An exposed phenylalanine on a helix, with arginines close by, marked the binding site on this target, a putative secreted histamine binding protein from Ixodes. Nothing here was measured: the structures and the outcomes were all computed.

Target sequence: MKAFFSLVIAALYPSVKCTLSSSSCECPAPETFLLQDHNYSRFRDPWPFLRSPERLYLKYAPILQYLENIKCIFSEFIKNDTRYEYVERTLSWISLGEQPSRKTITVELKGTIKSKSEVTATATGFGSHDFNTVYSDPKCLILRISQTEKNVPKRSCLLWVKEKSLKNPLRHCRFLFDVFCNWKREDLKPEKDCDKGVEKKDERPTIADNQNSGNNRPPR

Starting minibinder, 67 residues: MDFDLDDDTLKLFEKFLNEDDDEDDELYNMFKDMFEDLNNSGGSNSELKEFFIKFIAYLHYKDIKDD

Modelled complex:
Amino acid sequence: MKAFFSLVIAALYPSVKCTLSSSSCECPAPETFLLQDHNYSRFRDPWPFLRSPERLYLKYAPILQYLENIKCIFSEFIKNDTRYEYVERTLSWISLGEQPSRKTITVELKGTIKSKSEVTATATGFGSHDFNTVYSDPKCLILRISQTEKNVPKRSCLLWVKEKSLKNPLRHCRFLFDVFCNWKREDLKPEKDCDKGVEKKDERPTIADNQNSGNNRPPR
Amino acid sequence: MDFDLDDDTLKLFEKFLNEDDDEDDELYNMFKDMFEDLNNSGGSNSELKEFFIKFIAYLHYKDIKDD
């Protein structure tokens, strides 16, 4: 089965985006006028958050069937390159089953030439997936999953929070998620150290580092 | 931070920030209804658009200062 256990990495290539002139496609969401406003663009820079040395927890995600067997989704810092929009982090989760096990993959997060707010996440065996930043500050990051991803409701988003902020109500992050994102979201209710006491399991029958020499092409 | 926040608007923003995390929050729902009105206008309601830009800027500014 394709690996659908990573919320940052969803597999499928898309086909067509709606244009403003097409009534047969879903038009751009009305909030797009706010997101494209230059006075808002300063809140759409994800890189200070993604470069954080803190553990990041996934708090909100779309309602998806493969999330039912997963808990405790978090990301740990590996390295960055401050000259480029580039960060390398882990993505870890607890796979539920007869015995819970901890799974971990490495994710490269790269910017794009098009926009500082766009993030491409790449992991061996999971491919590349695009996100657009809706909002970012020192406590939270809201990423919209690209509308070209299949099997994901439109305007689906992820809310990431820093470990230090887990007990904070984050009312502004919740509000911004509620107004920019699909209302069908799940609160994963992350807890600090929710992975403690769970045995690590090296997953991935295809863990091959095929990206070594090609990974020095940062987007511009 | 924009300088064009009047005192009533600032009080409203601060009240939003300081309310408990309660999904029945009247103020929270009022802000959501205002955002829906902006969406229904297709973004053409410039007063609501400016209101939310100021609101988000204020929230962002306060969050940075609290750390």

That phenylalanine was target Phe175, and the starting binder surrounded it with Phe16, Tyr28, Phe31, Lys32, Phe52 and Phe55. Every replacement below was made in the binder and compared with the current lead, initially this starting sequence.

### Step 1: Phe35

With glutamate in place of Phe35, the complex was predicted to be far less stable. The ring had rested against target Leu34, Val179 and Phe180, and the variant had no reliable binding pose. Burying a charge in that greasy patch was probably too costly.

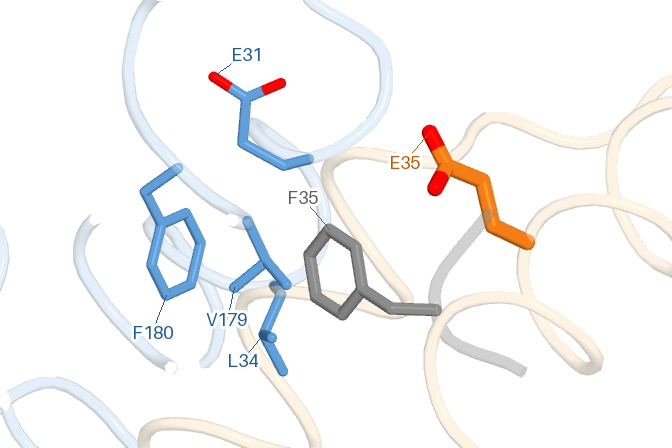
Glutamate in place of Phe35 near target Leu34, Val179 and Phe180, with the old side chain gray, the new one orange and target residues blue. Only one of the repeated predictions is pictured each time, with dashes for its possible hydrogen bonds; only those that persist from model to model count as bonds in the text.

### Step 2: Phe16

Predicted affinity with serine in place of Phe16 was severely compromised. Phe16 had covered target Arg171 and Phe175 and made a backbone hydrogen bond to Arg171. The binder's placement became uncertain, presumably because serine was too small and polar to cover that surface.

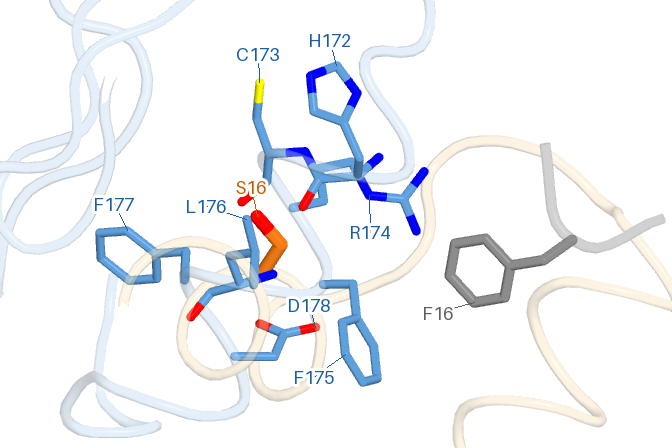
Serine in place of Phe16, beside target residues His172 to Asp178.

### Step 3: Asp21, Tyr28, His60

Introducing glutamate in place of Asp21, isoleucine in place of Tyr28 and aspartate in place of His60 lowered predicted binding. Asp21 had paired with target Arg174, Tyr28 had engaged target Arg174, Phe175 and Asp178, and His60 had met target Phe43, Ser136 and Asp137. No dependable pose emerged. Repulsion between Asp60 and target Asp137 was plausible, but no single replacement could be blamed.

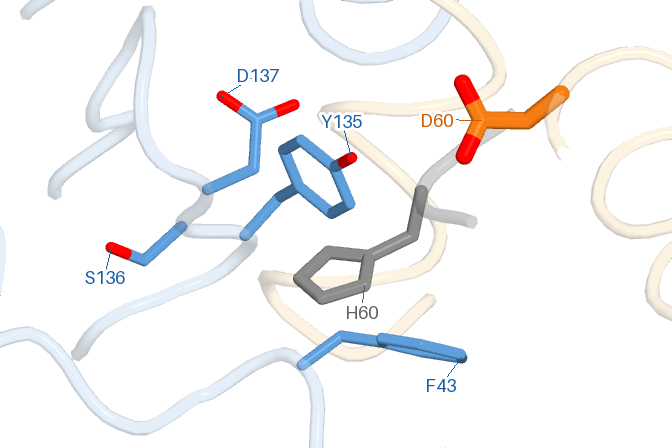
Aspartate in place of His60, near target Phe43, Tyr135, Ser136 and Asp137.

### Step 4: Gly42

Once the binder acquired aspartate in place of Gly42, the modelled complex was much less stable. This loop glycine had only grazed target Phe33, so contacts hardly explained the loss of a clear pose. The turn may have needed glycine's backbone freedom.

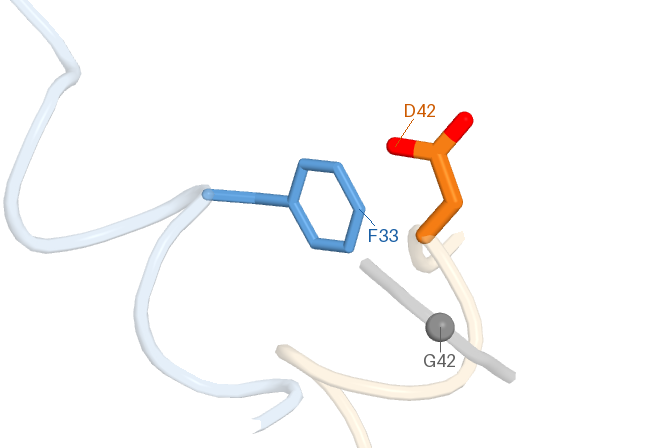
Aspartate in place of Gly42, near target Phe33.

### Step 5: Glu19

Computed affinity improved with glycine in place of Glu19. Both residues merely brushed target Arg171, leaving the gain unexplained by contacts, though a more flexible loop may have settled more easily. This variant became the current lead.

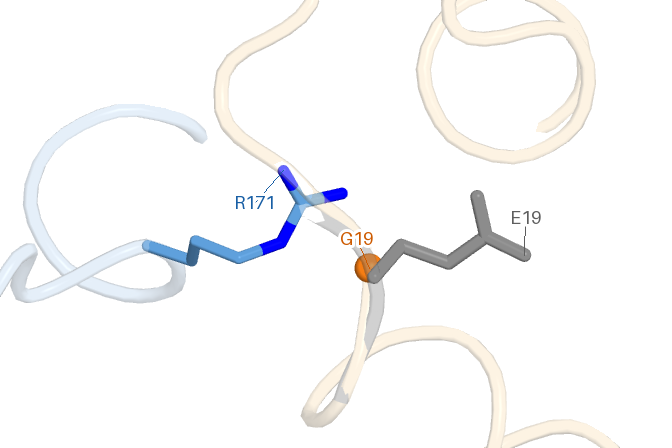
Glycine in place of Glu19, near target Arg171.

### Step 6: Phe16, Phe52, Leu59

Putting tyrosine in place of Phe16, methionine in place of Phe52 and lysine in place of Leu59 sharply lowered predicted binding. Both phenylalanines had pressed against target Phe175, and Leu59 against target His172. The variant could not be placed reliably. The added hydroxyl, the lost ring or the new charge could each have disturbed that packing.

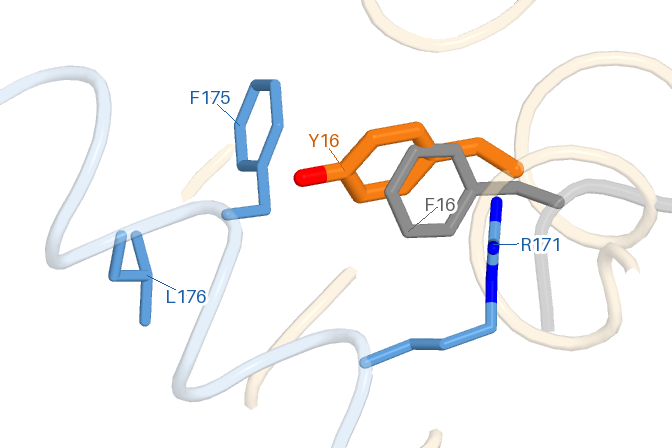
Tyrosine in place of Phe16, near target Arg171, Phe175 and Leu176.

### Step 7: Phe31, Lys49, Ile56

With tryptophan in place of Phe31, arginine in place of Lys49 and arginine in place of Ile56, the predicted complex was far less stable. Phe31 had touched target Phe175, while Lys49 had lain against target Phe33 and paired with Asp37. Ile56 had sat among target Tyr40, Phe43, Tyr135 and Leu176. No convincing pose remained. Arginine in that hydrophobic pocket was the likeliest cause, though it was never tested alone.

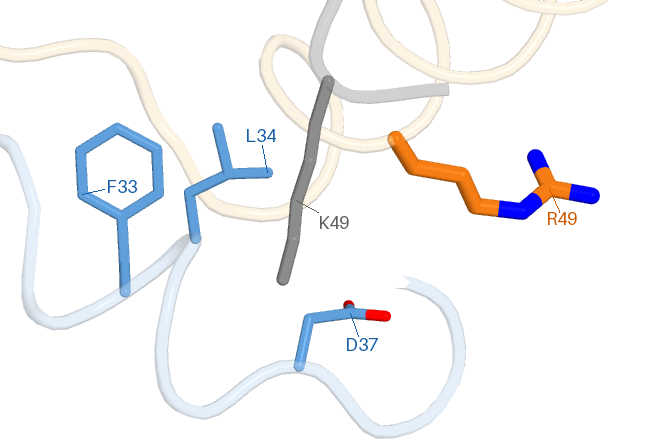
Arginine in place of Lys49, near target Phe33, Leu34 and Asp37.

### Step 8: Leu17

Expected affinity with phenylalanine in place of Leu17 was compromised. Leucine had skimmed target Arg171, and the ring added only a glancing contact with target His172. Such light contacts did not account for the decline.

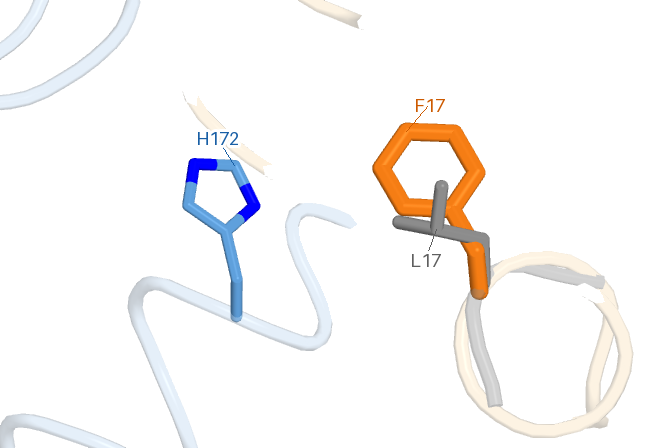
Phenylalanine in place of Leu17, near target His172.

### Step 9: Leu38

Introducing asparagine in place of Leu38 greatly reduced predicted binding. Leucine had leaned on target Phe33, and the variant lacked a trustworthy pose. A polar amide probably suited both that ring and the binder's own helix poorly.

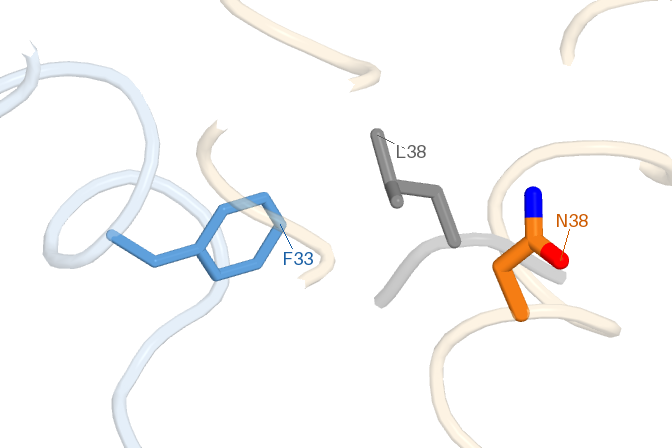
Asparagine in place of Leu38, near target Phe33.

### Step 10: Tyr28

Given glutamate in place of Tyr28, the complex was computed to be much less stable. Tyrosine had lain against target Arg174 and Phe175, hydrogen bonding to Asp178 and the Phe175 backbone. The pose became uncertain, probably because the ring's packing was gone and an acid now faced target Asp178.

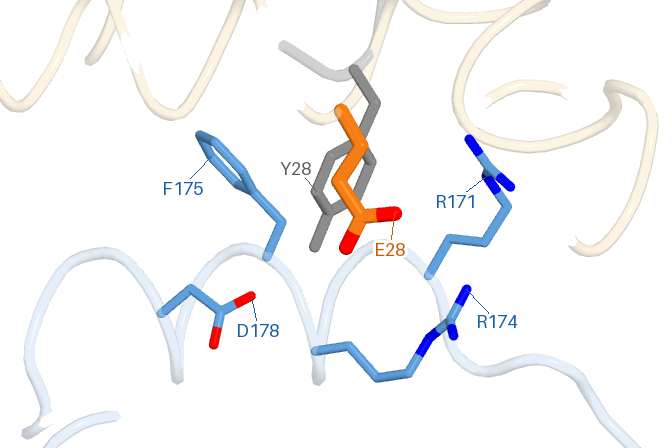
Glutamate in place of Tyr28, near target Arg171, Arg174, Phe175 and Asp178.

### Step 11: Asp25

Modelled affinity fell with alanine in place of Asp25. The salt bridge to target Arg171 disappeared, alanine found no lasting contact, and the binder shifted. That charge pair apparently helped position the loop.

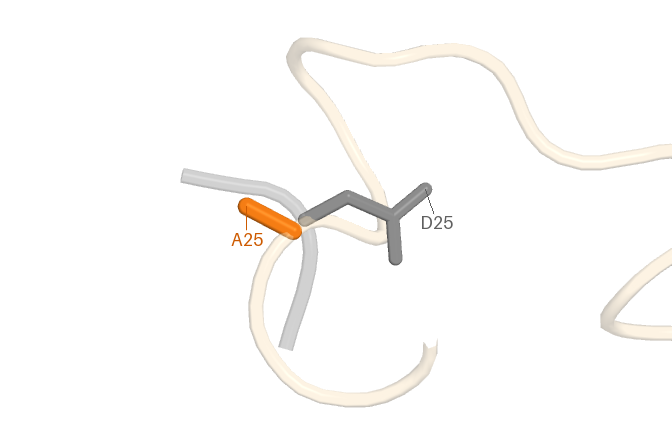
Alanine in place of Asp25, with no target residue close enough to be drawn.

### Step 12: Glu36, Asn39, Asp63

Introducing leucine in place of Glu36, valine in place of Asn39 and leucine in place of Asp63 raised predicted binding. Position 36 had no steady target contact either way, and position 39 traded packing against target Pro30 for a light touch on Phe33. Asp63 had contacted target Lys139 and hydrogen bonded to His172, whereas Leu63 rested on target Asp137 and His172. Elsewhere, binder Asp21 gained contact with target Leu170, and binder His60 lost its packing against target Asp137.

Removing an acid near target Asp137 may have relieved repulsion, but the effects could not be separated. All three replacements passed into the current lead.

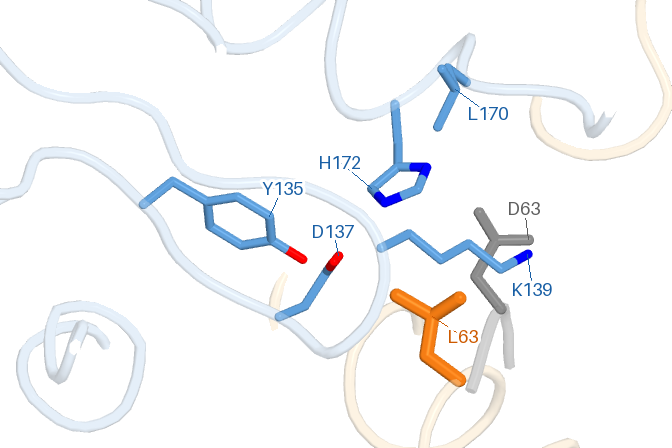
Leucine in place of Asp63, near target Asp137, Lys139 and His172.

### Step 13: Asp25

With tyrosine in place of Asp25, the predicted complex was less stable. Like alanine, tyrosine gave up the salt bridge to target Arg171 without a steady substitute. Binder Asp21 also lost contacts with target Pro169, Leu170 and Arg174, again suggesting that the charge at 25 anchored the loop.

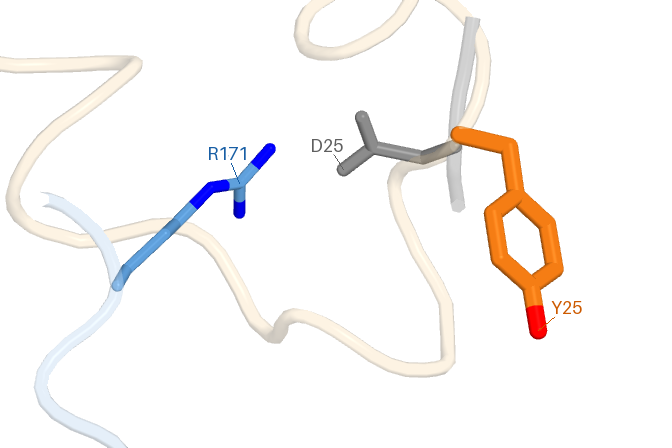
Tyrosine in place of Asp25, near target Arg171.

### Step 14: Gly43

Predicted affinity with tryptophan in place of Gly43 was badly compromised. Glycine had made only faint contact with target Phe33, yet the variant had no well-defined pose. As at Gly42, the turn probably lacked the geometry or room for the new side chain.

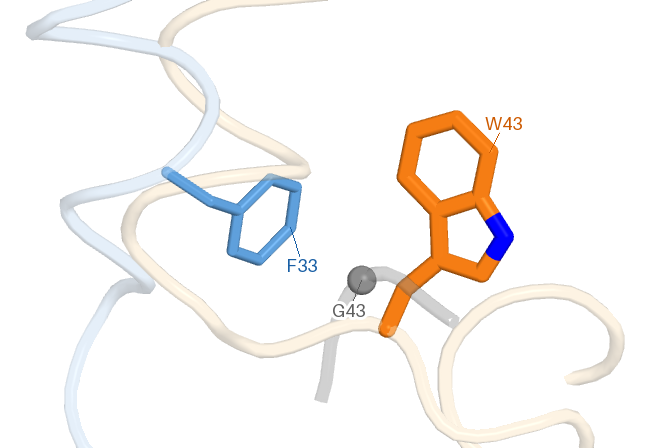
Tryptophan in place of Gly43, near target Phe33.

### Step 15: Tyr28

Introducing tryptophan in place of Tyr28 left predicted binding about the same. The new ring kept the packing against target Arg171, Arg174 and Phe175 but lost tyrosine's hydrogen bonds. Binder Lys32 gained a salt bridge to target Asp178 and binder Phe52 reached target Leu34, while binder Phe16 and Asp21 lost some packing. An aromatic face seemed to be the main need here. The current lead kept tyrosine.

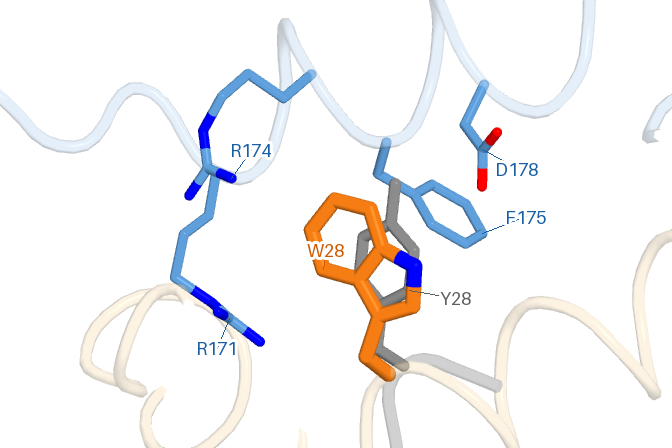
Tryptophan in place of Tyr28, near target Arg171, Arg174, Phe175 and Asp178.

### Step 16: Leu17, Asp20, Leu36

With valine in place of Leu17, asparagine in place of Asp20 and alanine in place of Leu36, the modelled complex was about as stable as before. Position 20 kept its backbone hydrogen bond to target Arg171. Position 17 lost a marginal contact with target His172, and position 36 gained one with target Val179. None of these replacements was carried forward.

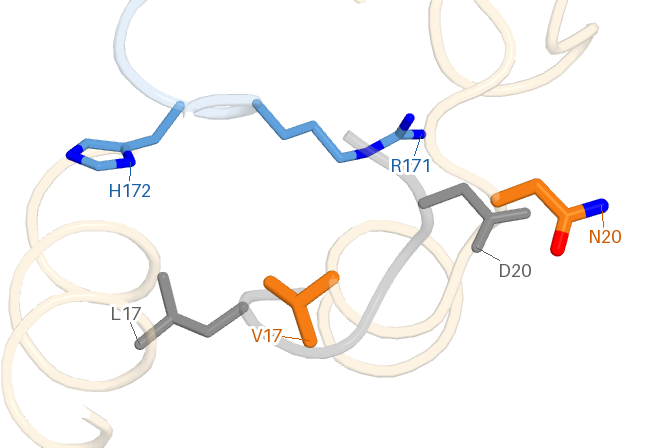
Asparagine in place of Asp20 and valine in place of Leu17, near target Arg171 and His172.

### Step 17: Leu63

Putting alanine in place of Leu63 greatly raised predicted binding. Alanine stayed against target Asp137 but no longer reached His172. Meanwhile, binder Lys49 gained packing against target Phe33 and Asp37, and binder Leu59 against target Leu176. A small, neutral side chain may have let the third helix seat more closely. This variant became the current lead.

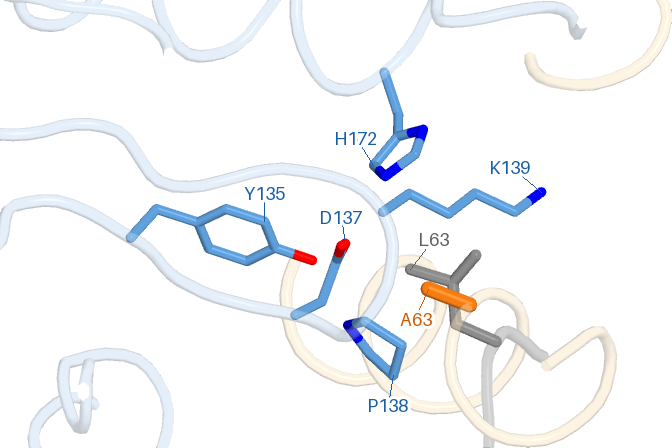
Alanine in place of Leu63, near target Asp137, Lys139 and His172.

### The final design

The best design overall carried Gly19, Leu36, Val39 and Ala63, and its predicted binding was far better than the start's.

Final sequence: MDFDLDDDTLKLFEKFLNGDDDEDDELYNMFKDMFLDLVNSGGSNSELKEFFIKFIAYLHYKAIKDD

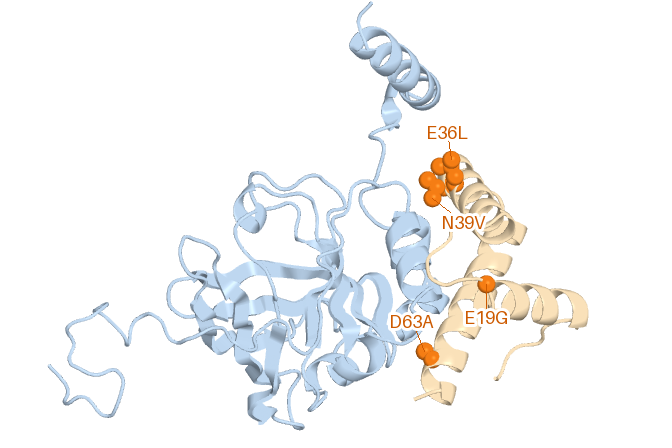
The final complex, with the target pale blue, the binder pale orange and side chains that differ from the start as orange spheres.

The predictions favored an aromatic enclosure for target Phe175, built from binder Phe16, Phe31, Phe52, Phe55 and either tyrosine or tryptophan at 28. Hydrophobic side chains at binder positions 35, 38, 56 and 59 covered the neighboring patches. An acidic binder loop, notably Asp25, complemented target Arg171 and Arg174, while alanine at 63 fared best beside target Asp137.

They disfavored charged or small polar residues in the hydrophobic contacts, loss of the acid at 25, a bulky ring at 17, and replacement of the loop glycines at 42 and 43.